# An antibody Fv against a DUF6504 domain-containing protein

The target was a bacterial DUF6504 domain-containing protein: MAGDTREKFVSEPLHPVPGTADPAALSRGEPGLPGKFIWRGKEYVVKCVLESWKSSDLSCGELYLRRHWFRVETEDRLNITLYCLRQAGGSARSRKNRWWVYSFREES

The starting Fv, with each chain numbered sequentially: VH: QVQLVQSGAEVKKPGSSVKVSCKASGGTFSRFFISWVRQAPGQGLEWMGWINASSGTANYAQKFQGRVIITADESSNTAYMELNSLKSEDTAVYYCAKDLTEELGGLPYLQNGALDIWGQGTMVTVSS VL: DIVLTQTPLSLPVSLGDQASISCRSSQSLLHPNGNNRLHWYLQKPGQSPKLLIYKASDRFSGVPDRFSGSGSGTDFTLKISRVEAEDLGVYFCSQSLNIYSITFGAGTKLELK

In silico complex, binder last:
Amino acid sequence: MAGDTREKFVSEPLHPVPGTADPAALSRGEPGLPGKFIWRGKEYVVKCVLESWKSSDLSCGELYLRRHWFRVETEDRLNITLYCLRQAGGSARSRKNRWWVYSFREES
Amino acid sequence: QVQLVQSGAEVKKPGSSVKVSCKASGGTFSRFFISWVRQAPGQGLEWMGWINASSGTANYAQKFQGRVIITADESSNTAYMELNSLKSEDTAVYYCAKDLTEELGGLPYLQNGALDIWGQGTMVTVSS
Amino acid sequence: DIVLTQTPLSLPVSLGDQASISCRSSQSLLHPNGNNRLHWYLQKPGQSPKLLIYKASDRFSGVPDRFSGSGSGTDFTLKISRVEAEDLGVYFCSQSLNIYSITFGAGTKLELK
Repeated sequence: MAGDTREKFVSEPLHPVPGTADPAALSRGEPGLPGKFIWRGKEYVVKCVLESWKSSDLSCGELYLRRHWFRVETEDRLNITLYCLRQAGGSARSRKNRWWVYSFREES
Repeated sequence: QVQLVQSGAEVKKPGSSVKVSCKASGGTFSRFFISWVRQAPGQGLEWMGWINASSGTANYAQKFQGRVIITADESSNTAYMELNSLKSEDTAVYYCAKDLTEELGGLPYLQNGALDIWGQGTMVTVSS
Repeated sequence: DIVLTQTPLSLPVSLGDQASISCRSSQSLLHPNGNNRLHWYLQKPGQSPKLLIYKASDRFSGVPDRFSGSGSGTDFTLKISRVEAEDLGVYFCSQSLNIYSITFGAGTKLELK
């Protein structure tokens, strides 16, 4: 049963630590993967990227949402999938409300 | 240039264990992801699992869960695969292989699971 | 698990021939990032496998341009425009769409007639 319940889906906000985002992405006007973030009151340090992708939702009429997804492993071995929600043509304001934990994997 | 050198051939009895080493030279070992793949005589390739060399976090193929332990020692640039409760069907050549890794934001980024550097293989024979 | 079916299992050739090897997947290997998670390896007799092609069509460093990969989704092809003696051996396709469940095709033996 352990393998069947590894992925836990949560959809909770996370808060990037200022100054830790990927500068190359920021230079392109894209969300930068935060090198550190706070989730559930704890600070996490990103150590590696396992997967990265983008998705779009066009169901919102003339506006659509783009999600920039990252599966990462943290320094304390947390495997976590997070995304930044970005509206096309939108501002980078309200960064706290733009990053979400989608899911995480527990050790088996 | 990166090289992976494995420990020598082993002959084992059923029910015993084997531990194969894979020493890396070149590159930065702490940024490697190392897979273990085996090949029974005359057969194809079978993935066993991989390890993140910096964190020591291992992931195993379902078939081997509970029998295989993959570890890494950053101080010696060496990964290990231990297979327990050996059976005759475990007779195979065991390979370590490095994932083709890129960077994202200065971090190691696991690239598509393509294995770019392979060790020379270690023959493990299980016979009574 | 994702099953990869290679055809043919044995491909007799003469040197200088064009060779074509197929790999079919039980499900699409197109990752949401736009990359096909399909890779090709050559294992020469008595040697370890060597990476030839990754992401369906990208040649690995040092691989001659007579090797080309194509395809997307479920159907993939490896072509060799002019077979040389050093190209003989067994070709494997591999998928990594799920990084926690990597699988290989059964192999295609490229051999002289």

Every structure and binding effect described here is a computational prediction, not a measurement.

## The two CDR3 loops

We began with heavy G113I, at a CDR-H3 glycine that had no steady contact with the target. Predicted binding held about level, so the starting design remained the incumbent. The isoleucine found no partner either, and although light I99 came to rest against target E51, that brought no evident benefit.

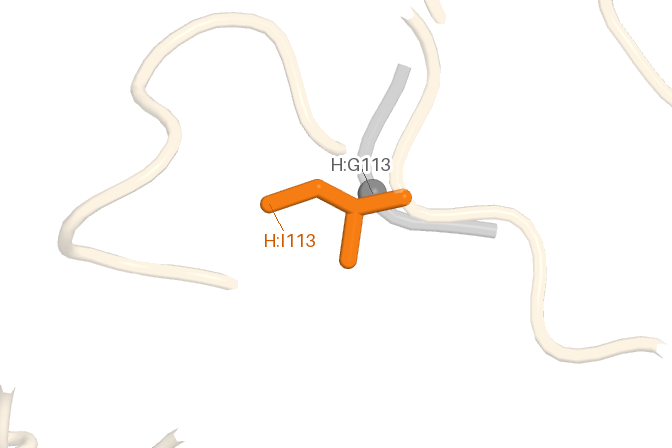
Heavy G113I, with the old side chain gray and the new one orange; target residues, blue in these close-ups, are too distant to appear here. These views use one predicted model apiece and draw its polar contacts as dashes; the text counts only contacts that most of the models share.

Next came light S101T, in CDR-L3, where the serine made no lasting contact with the target. The best guess from the modelling was that binding was essentially unchanged. Threonine also stayed clear, so its extra methyl group probably had nothing to act on.

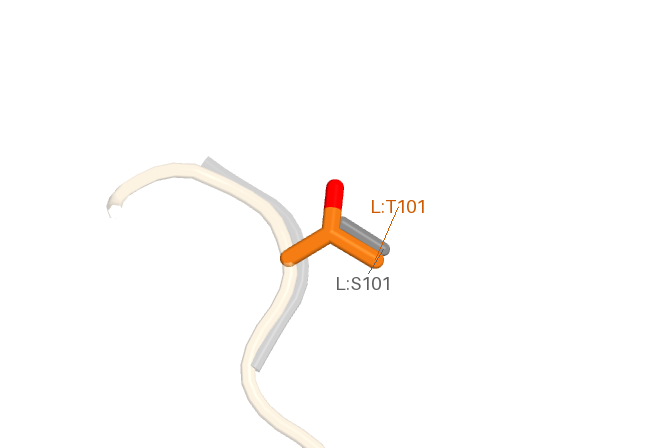
Light S101T, with no target residue near enough to draw.

Heavy Y109E replaced a CDR-H3 tyrosine that lay against target V49, E51 and S52. Carrying it, the binder formed a far weaker predicted interaction than the incumbent did. The complex could not be modelled with confidence, but losing a broad ring and putting a negative charge near target E51 were both plausible costs.

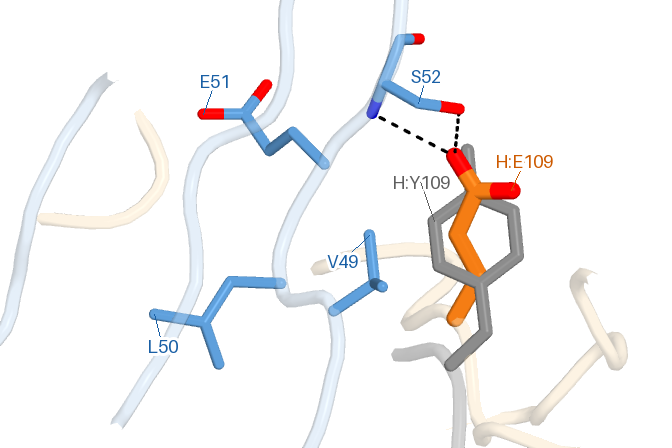
Heavy Y109E beside target V49, L50, E51 and S52.

Light Y100Q changed a CDR-L3 tyrosine that hydrogen-bonded to target N79 and leaned on R105. For predicted binding, this was very harmful, and no reliable arrangement emerged. Glutamine can form hydrogen bonds, but it presumably lacked the reach and flat face that let tyrosine serve both partners.

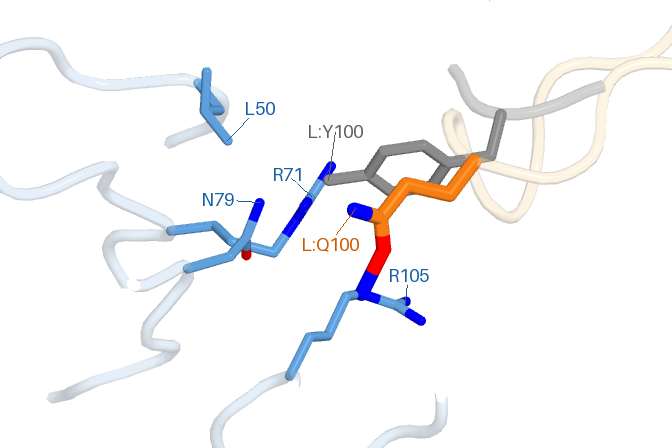
Light Y100Q among target L50, R71, N79 and R105.

We then tried heavy L107N, at a CDR-H3 leucine nestled against target V46, K47 and V49. Binding dropped, according to the model, and the binder's placement became uncertain. The two valines and the lysine's hydrocarbon stem offered a greasy surface, probably a poor match for a polar amide.

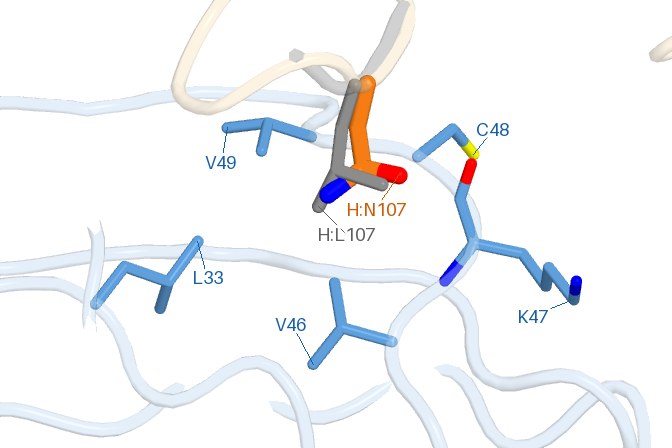
Heavy L107N with target L33, V46, K47, C48 and V49.

## Heavy CDR2 and CDR3

Heavy N59E altered a CDR-H2 asparagine that hydrogen-bonded to target R105. Our computed estimate was that it left binding much as before, and we kept the incumbent. The glutamate did form salt bridges with target R6 and R105. Perhaps the cost of drawing charged groups away from water cancelled their attraction.

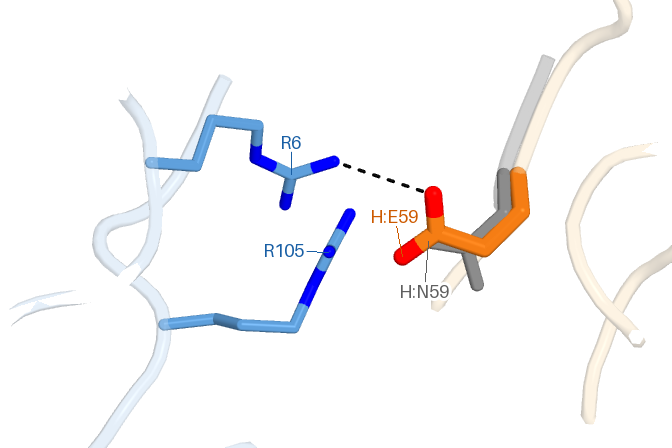
Heavy N59E with target R6 and R105.

In heavy D99N, the original CDR-H3 aspartate had no steady contact with the target. With this mutation, the modelled interaction was stronger, and the design became the new incumbent. The asparagine stayed off the target too, but light R37 gained a salt bridge with target E51. Removing a negative charge may have freed that arginine or eased repulsion from E51, so the benefit was probably indirect.

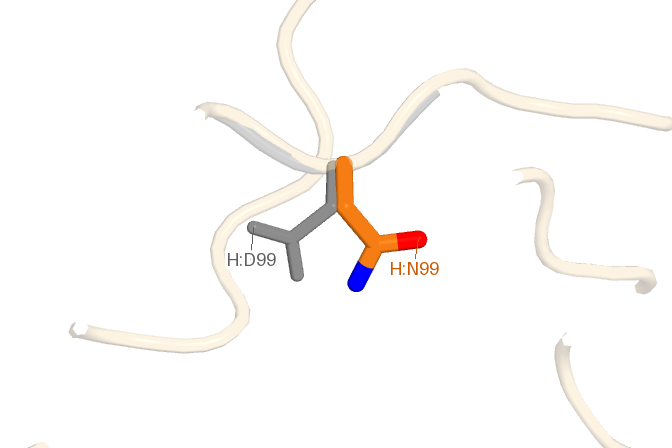
Heavy D99N, with no target residue close enough to show.

Heavy G105S, built on the D99N design, replaced a CDR-H3 glycine that only grazed target D22. It was harmful to predicted binding. The serine hydrogen-bonded to target D22 and pressed against both D22 and L33, but neighbouring heavy L104 lost its own contact with L33. Adding a side chain may have nudged the loop, trading good hydrophobic packing for less useful contacts.

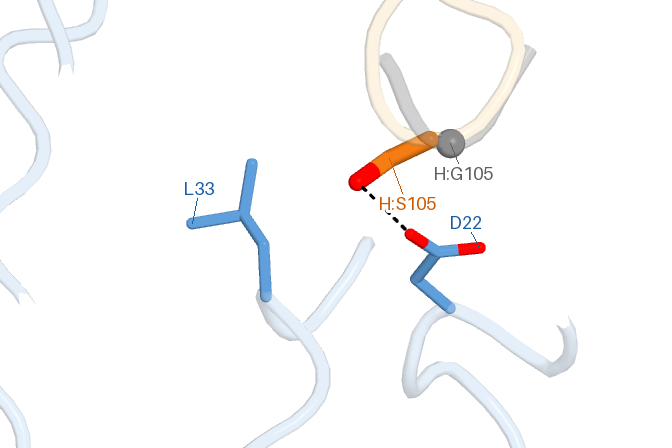
Heavy G105S beside target D22 and L33.

With heavy N59T, we returned to the asparagine that hydrogen-bonded to target R105. Modelled binding held steady, and the incumbent stayed. Threonine made no lasting contact with the target. Since neither adding salt bridges nor losing the hydrogen bond had mattered much, this position seemed to contribute little.

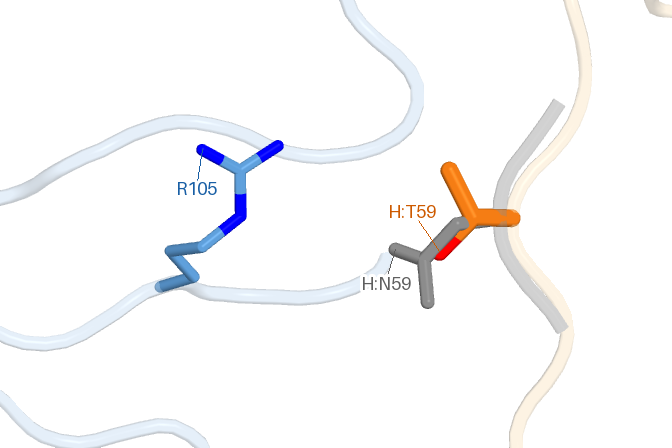
Heavy N59T shown with target R105.

Heavy Y109Q revisited the tyrosine that, in this incumbent, spanned target V49, L50, E51 and S52. The prediction was that it weakened binding. Glutamine still touched target V49 and hydrogen-bonded to S52, but gave up L50 and E51. Because a neutral replacement also fell short, charge alone was unlikely to explain the earlier glutamate result; the ring's broad coverage probably mattered.

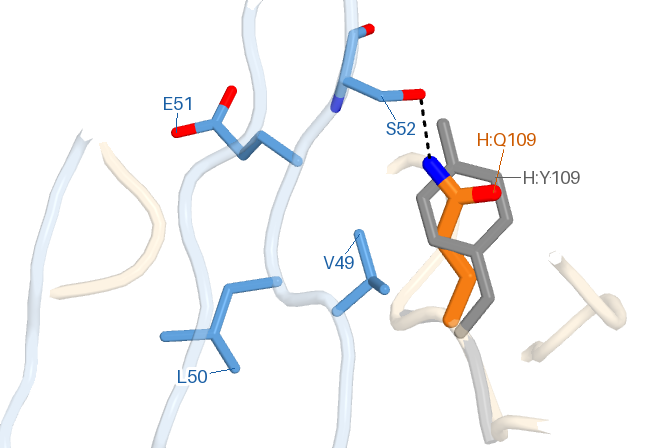
Heavy Y109Q alongside target V49, L50, E51 and S52.

## Light CDR3 and heavy CDR1 and CDR2

Light L97A shortened a CDR-L3 leucine that had no stable partner on the target. The resulting binder roughly matched the incumbent in predicted binding and was not carried forward. Alanine made no steady contact either, suggesting that the interface did not rely on bulk here.

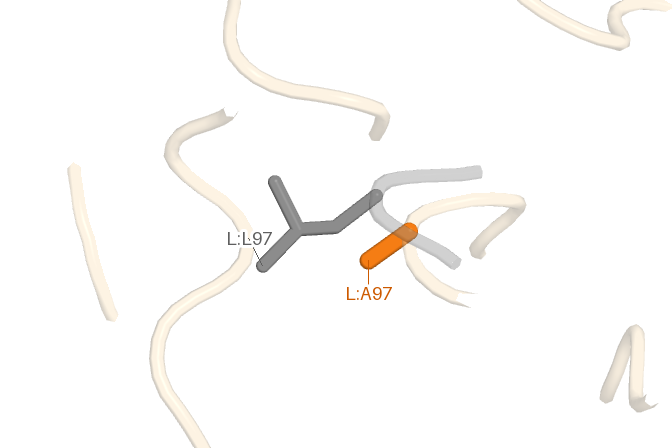
Light L97A, with no target residue within drawing range.

Light Y100L put leucine in place of the tyrosine that hydrogen-bonded to target N79 and rested on R105. The computed effect on binding was severely harmful, leaving no trustworthy model of the complex. Neither polar glutamine nor hydrophobic leucine could stand in, so the site probably favored tyrosine's combination of an aromatic ring and a hydroxyl.

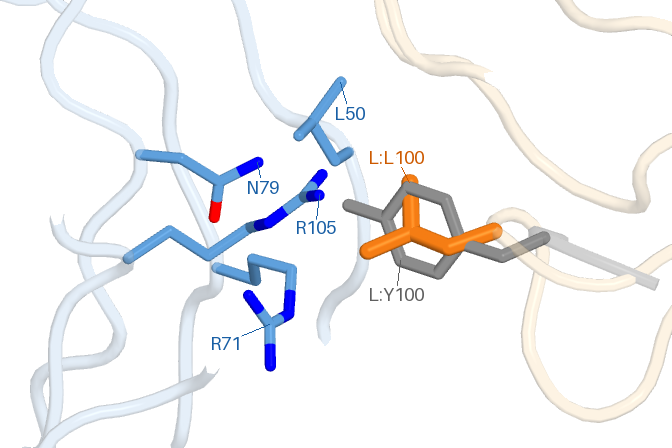
Light Y100L among target L50, R71, N79 and R105.

We next tried heavy F33Y, at a CDR-H1 phenylalanine seated against target C48 and L50. Predicted binding fell sharply, and the binder could not be placed with confidence. The only addition was a hydroxyl, which may have crowded a snug site or been buried without a suitable hydrogen-bond partner.

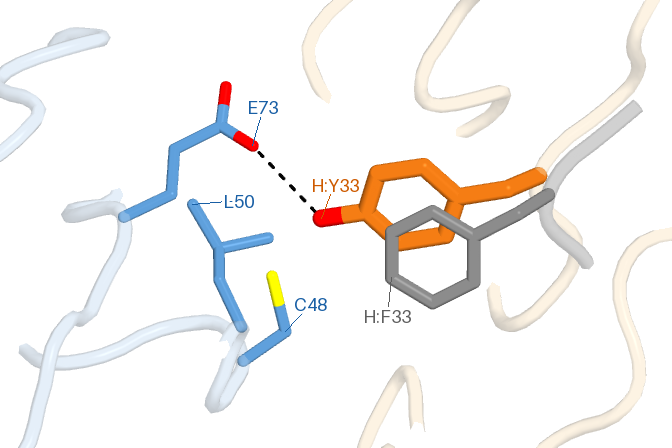
Heavy F33Y with target C48, L50 and E73.

Heavy S55L replaced a CDR-H2 serine that hydrogen-bonded to target E73 and, through a backbone hydrogen bond, to R77. Our expectation from the model was stronger binding, and this became the incumbent, with heavy D99N retained. Leucine kept the backbone bond and lay against target K47, E73 and E75. Meanwhile, heavy T57 shifted its packing from target E73 to R77, and heavy N59 lost its bond to R105. Charged side chains have hydrocarbon stems, and covering those probably outweighed the lost hydrogen bonds.

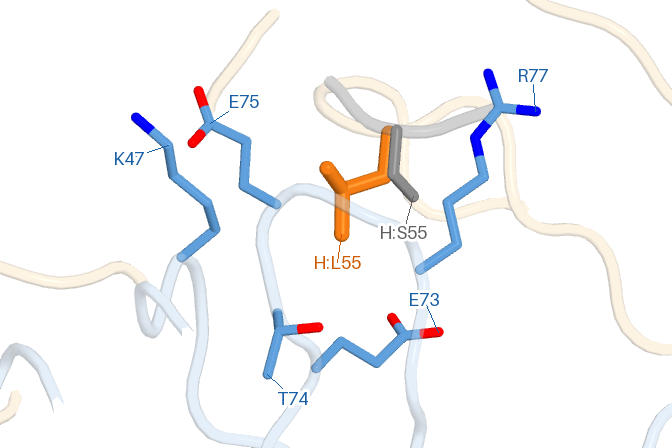
Heavy S55L among target K47, E73, T74, E75 and R77.

Light N98S changed a CDR-L3 asparagine with no persistent target contact. Carrying it, the binder was predicted to bind about as well as the incumbent, which we kept. Serine likewise stayed off the target, so the exchange of small polar residues probably altered little.

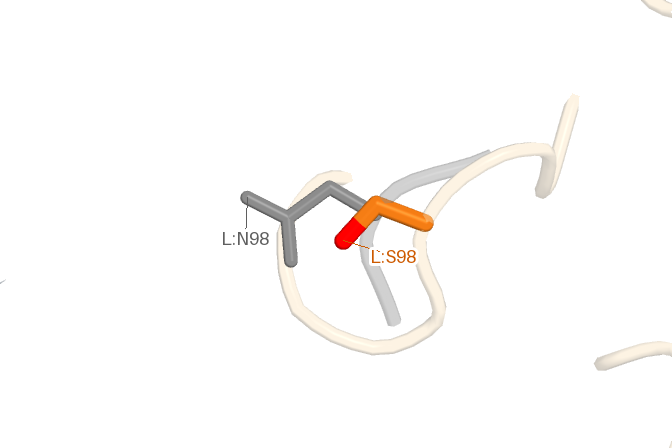
Light N98S, with no target residue near enough to appear.

Light I102L swapped another CDR-L3 residue that had no steady hold on the target. For predicted binding, it was inconsequential. Leucine gained no contact, and its similar size and character presumably preserved the loop.

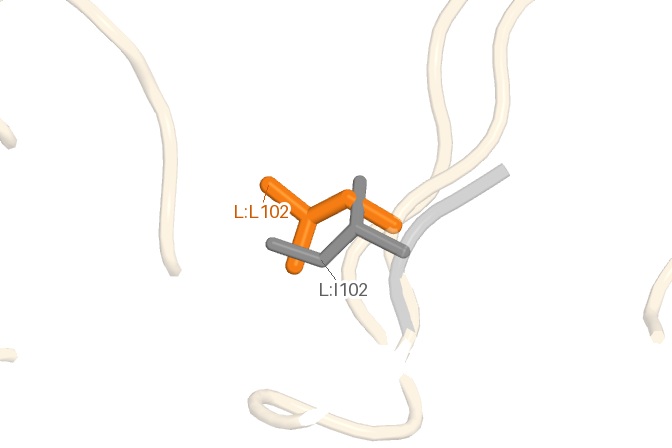
Light I102L, with no target residue close enough to draw.

## The interface as a whole

The best design carried heavy S55L/D99N. Its predicted binding was far better than that of the starting design, though confidence in the modelled interface was only moderate.

Its sequence was: VH: QVQLVQSGAEVKKPGSSVKVSCKASGGTFSRFFISWVRQAPGQGLEWMGWINASLGTANYAQKFQGRVIITADESSNTAYMELNSLKSEDTAVYYCAKNLTEELGGLPYLQNGALDIWGQGTMVTVSS VL: DIVLTQTPLSLPVSLGDQASISCRSSQSLLHPNGNNRLHWYLQKPGQSPKLLIYKASDRFSGVPDRFSGSGSGTDFTLKISRVEAEDLGVYFCSQSLNIYSITFGAGTKLELK

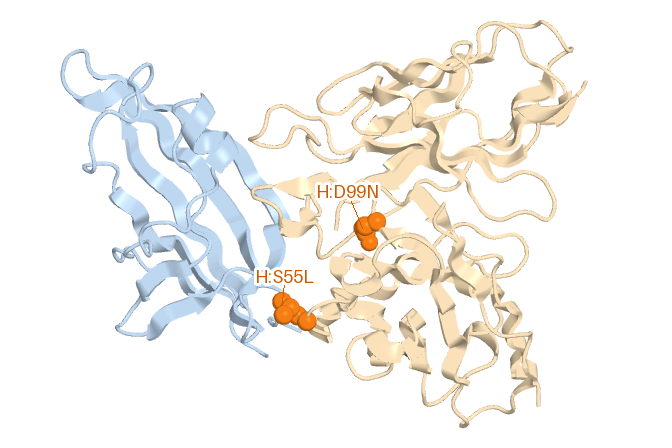
The whole final complex, with the target pale blue, the binder pale orange and the side chains that differ from the start as orange spheres.

The modelled interface centred on the target strand from K47 to W53. Heavy P108, L110 and Q111 made backbone-to-backbone hydrogen bonds with target V49 and L50, while heavy L104 covered L33, V49 and F70. Light H31, P32 and N33 gathered around target W53, and heavy N52 and T57 hydrogen-bonded to E73. None of these binder positions was mutated, so their importance rested on contacts alone.

Among the tested positions, the predictions favored phenylalanine at heavy 33 against target C48 and L50, hydrophobic leucine at heavy 107 against V46 to V49, and tyrosine at both heavy 109, along V49 to S52, and light 100, by N79 and R105. They also favored leucine at heavy 55 across target K47, E73 and E75, and neutral asparagine at heavy 99, which came with a salt bridge from light R37 to target E51. Heavy 59 and 113 and light 97, 98, 101 and 102 tolerated the changes tried, without gain.

The predictions argued against giving up either tyrosine ring, making heavy 107 polar, adding a hydroxyl at heavy 33, or replacing the glycine at heavy 105 with serine. Overall, they favored well-fitted hydrophobic and aromatic side chains, and an added hydrogen bond or salt bridge did not guarantee a gain.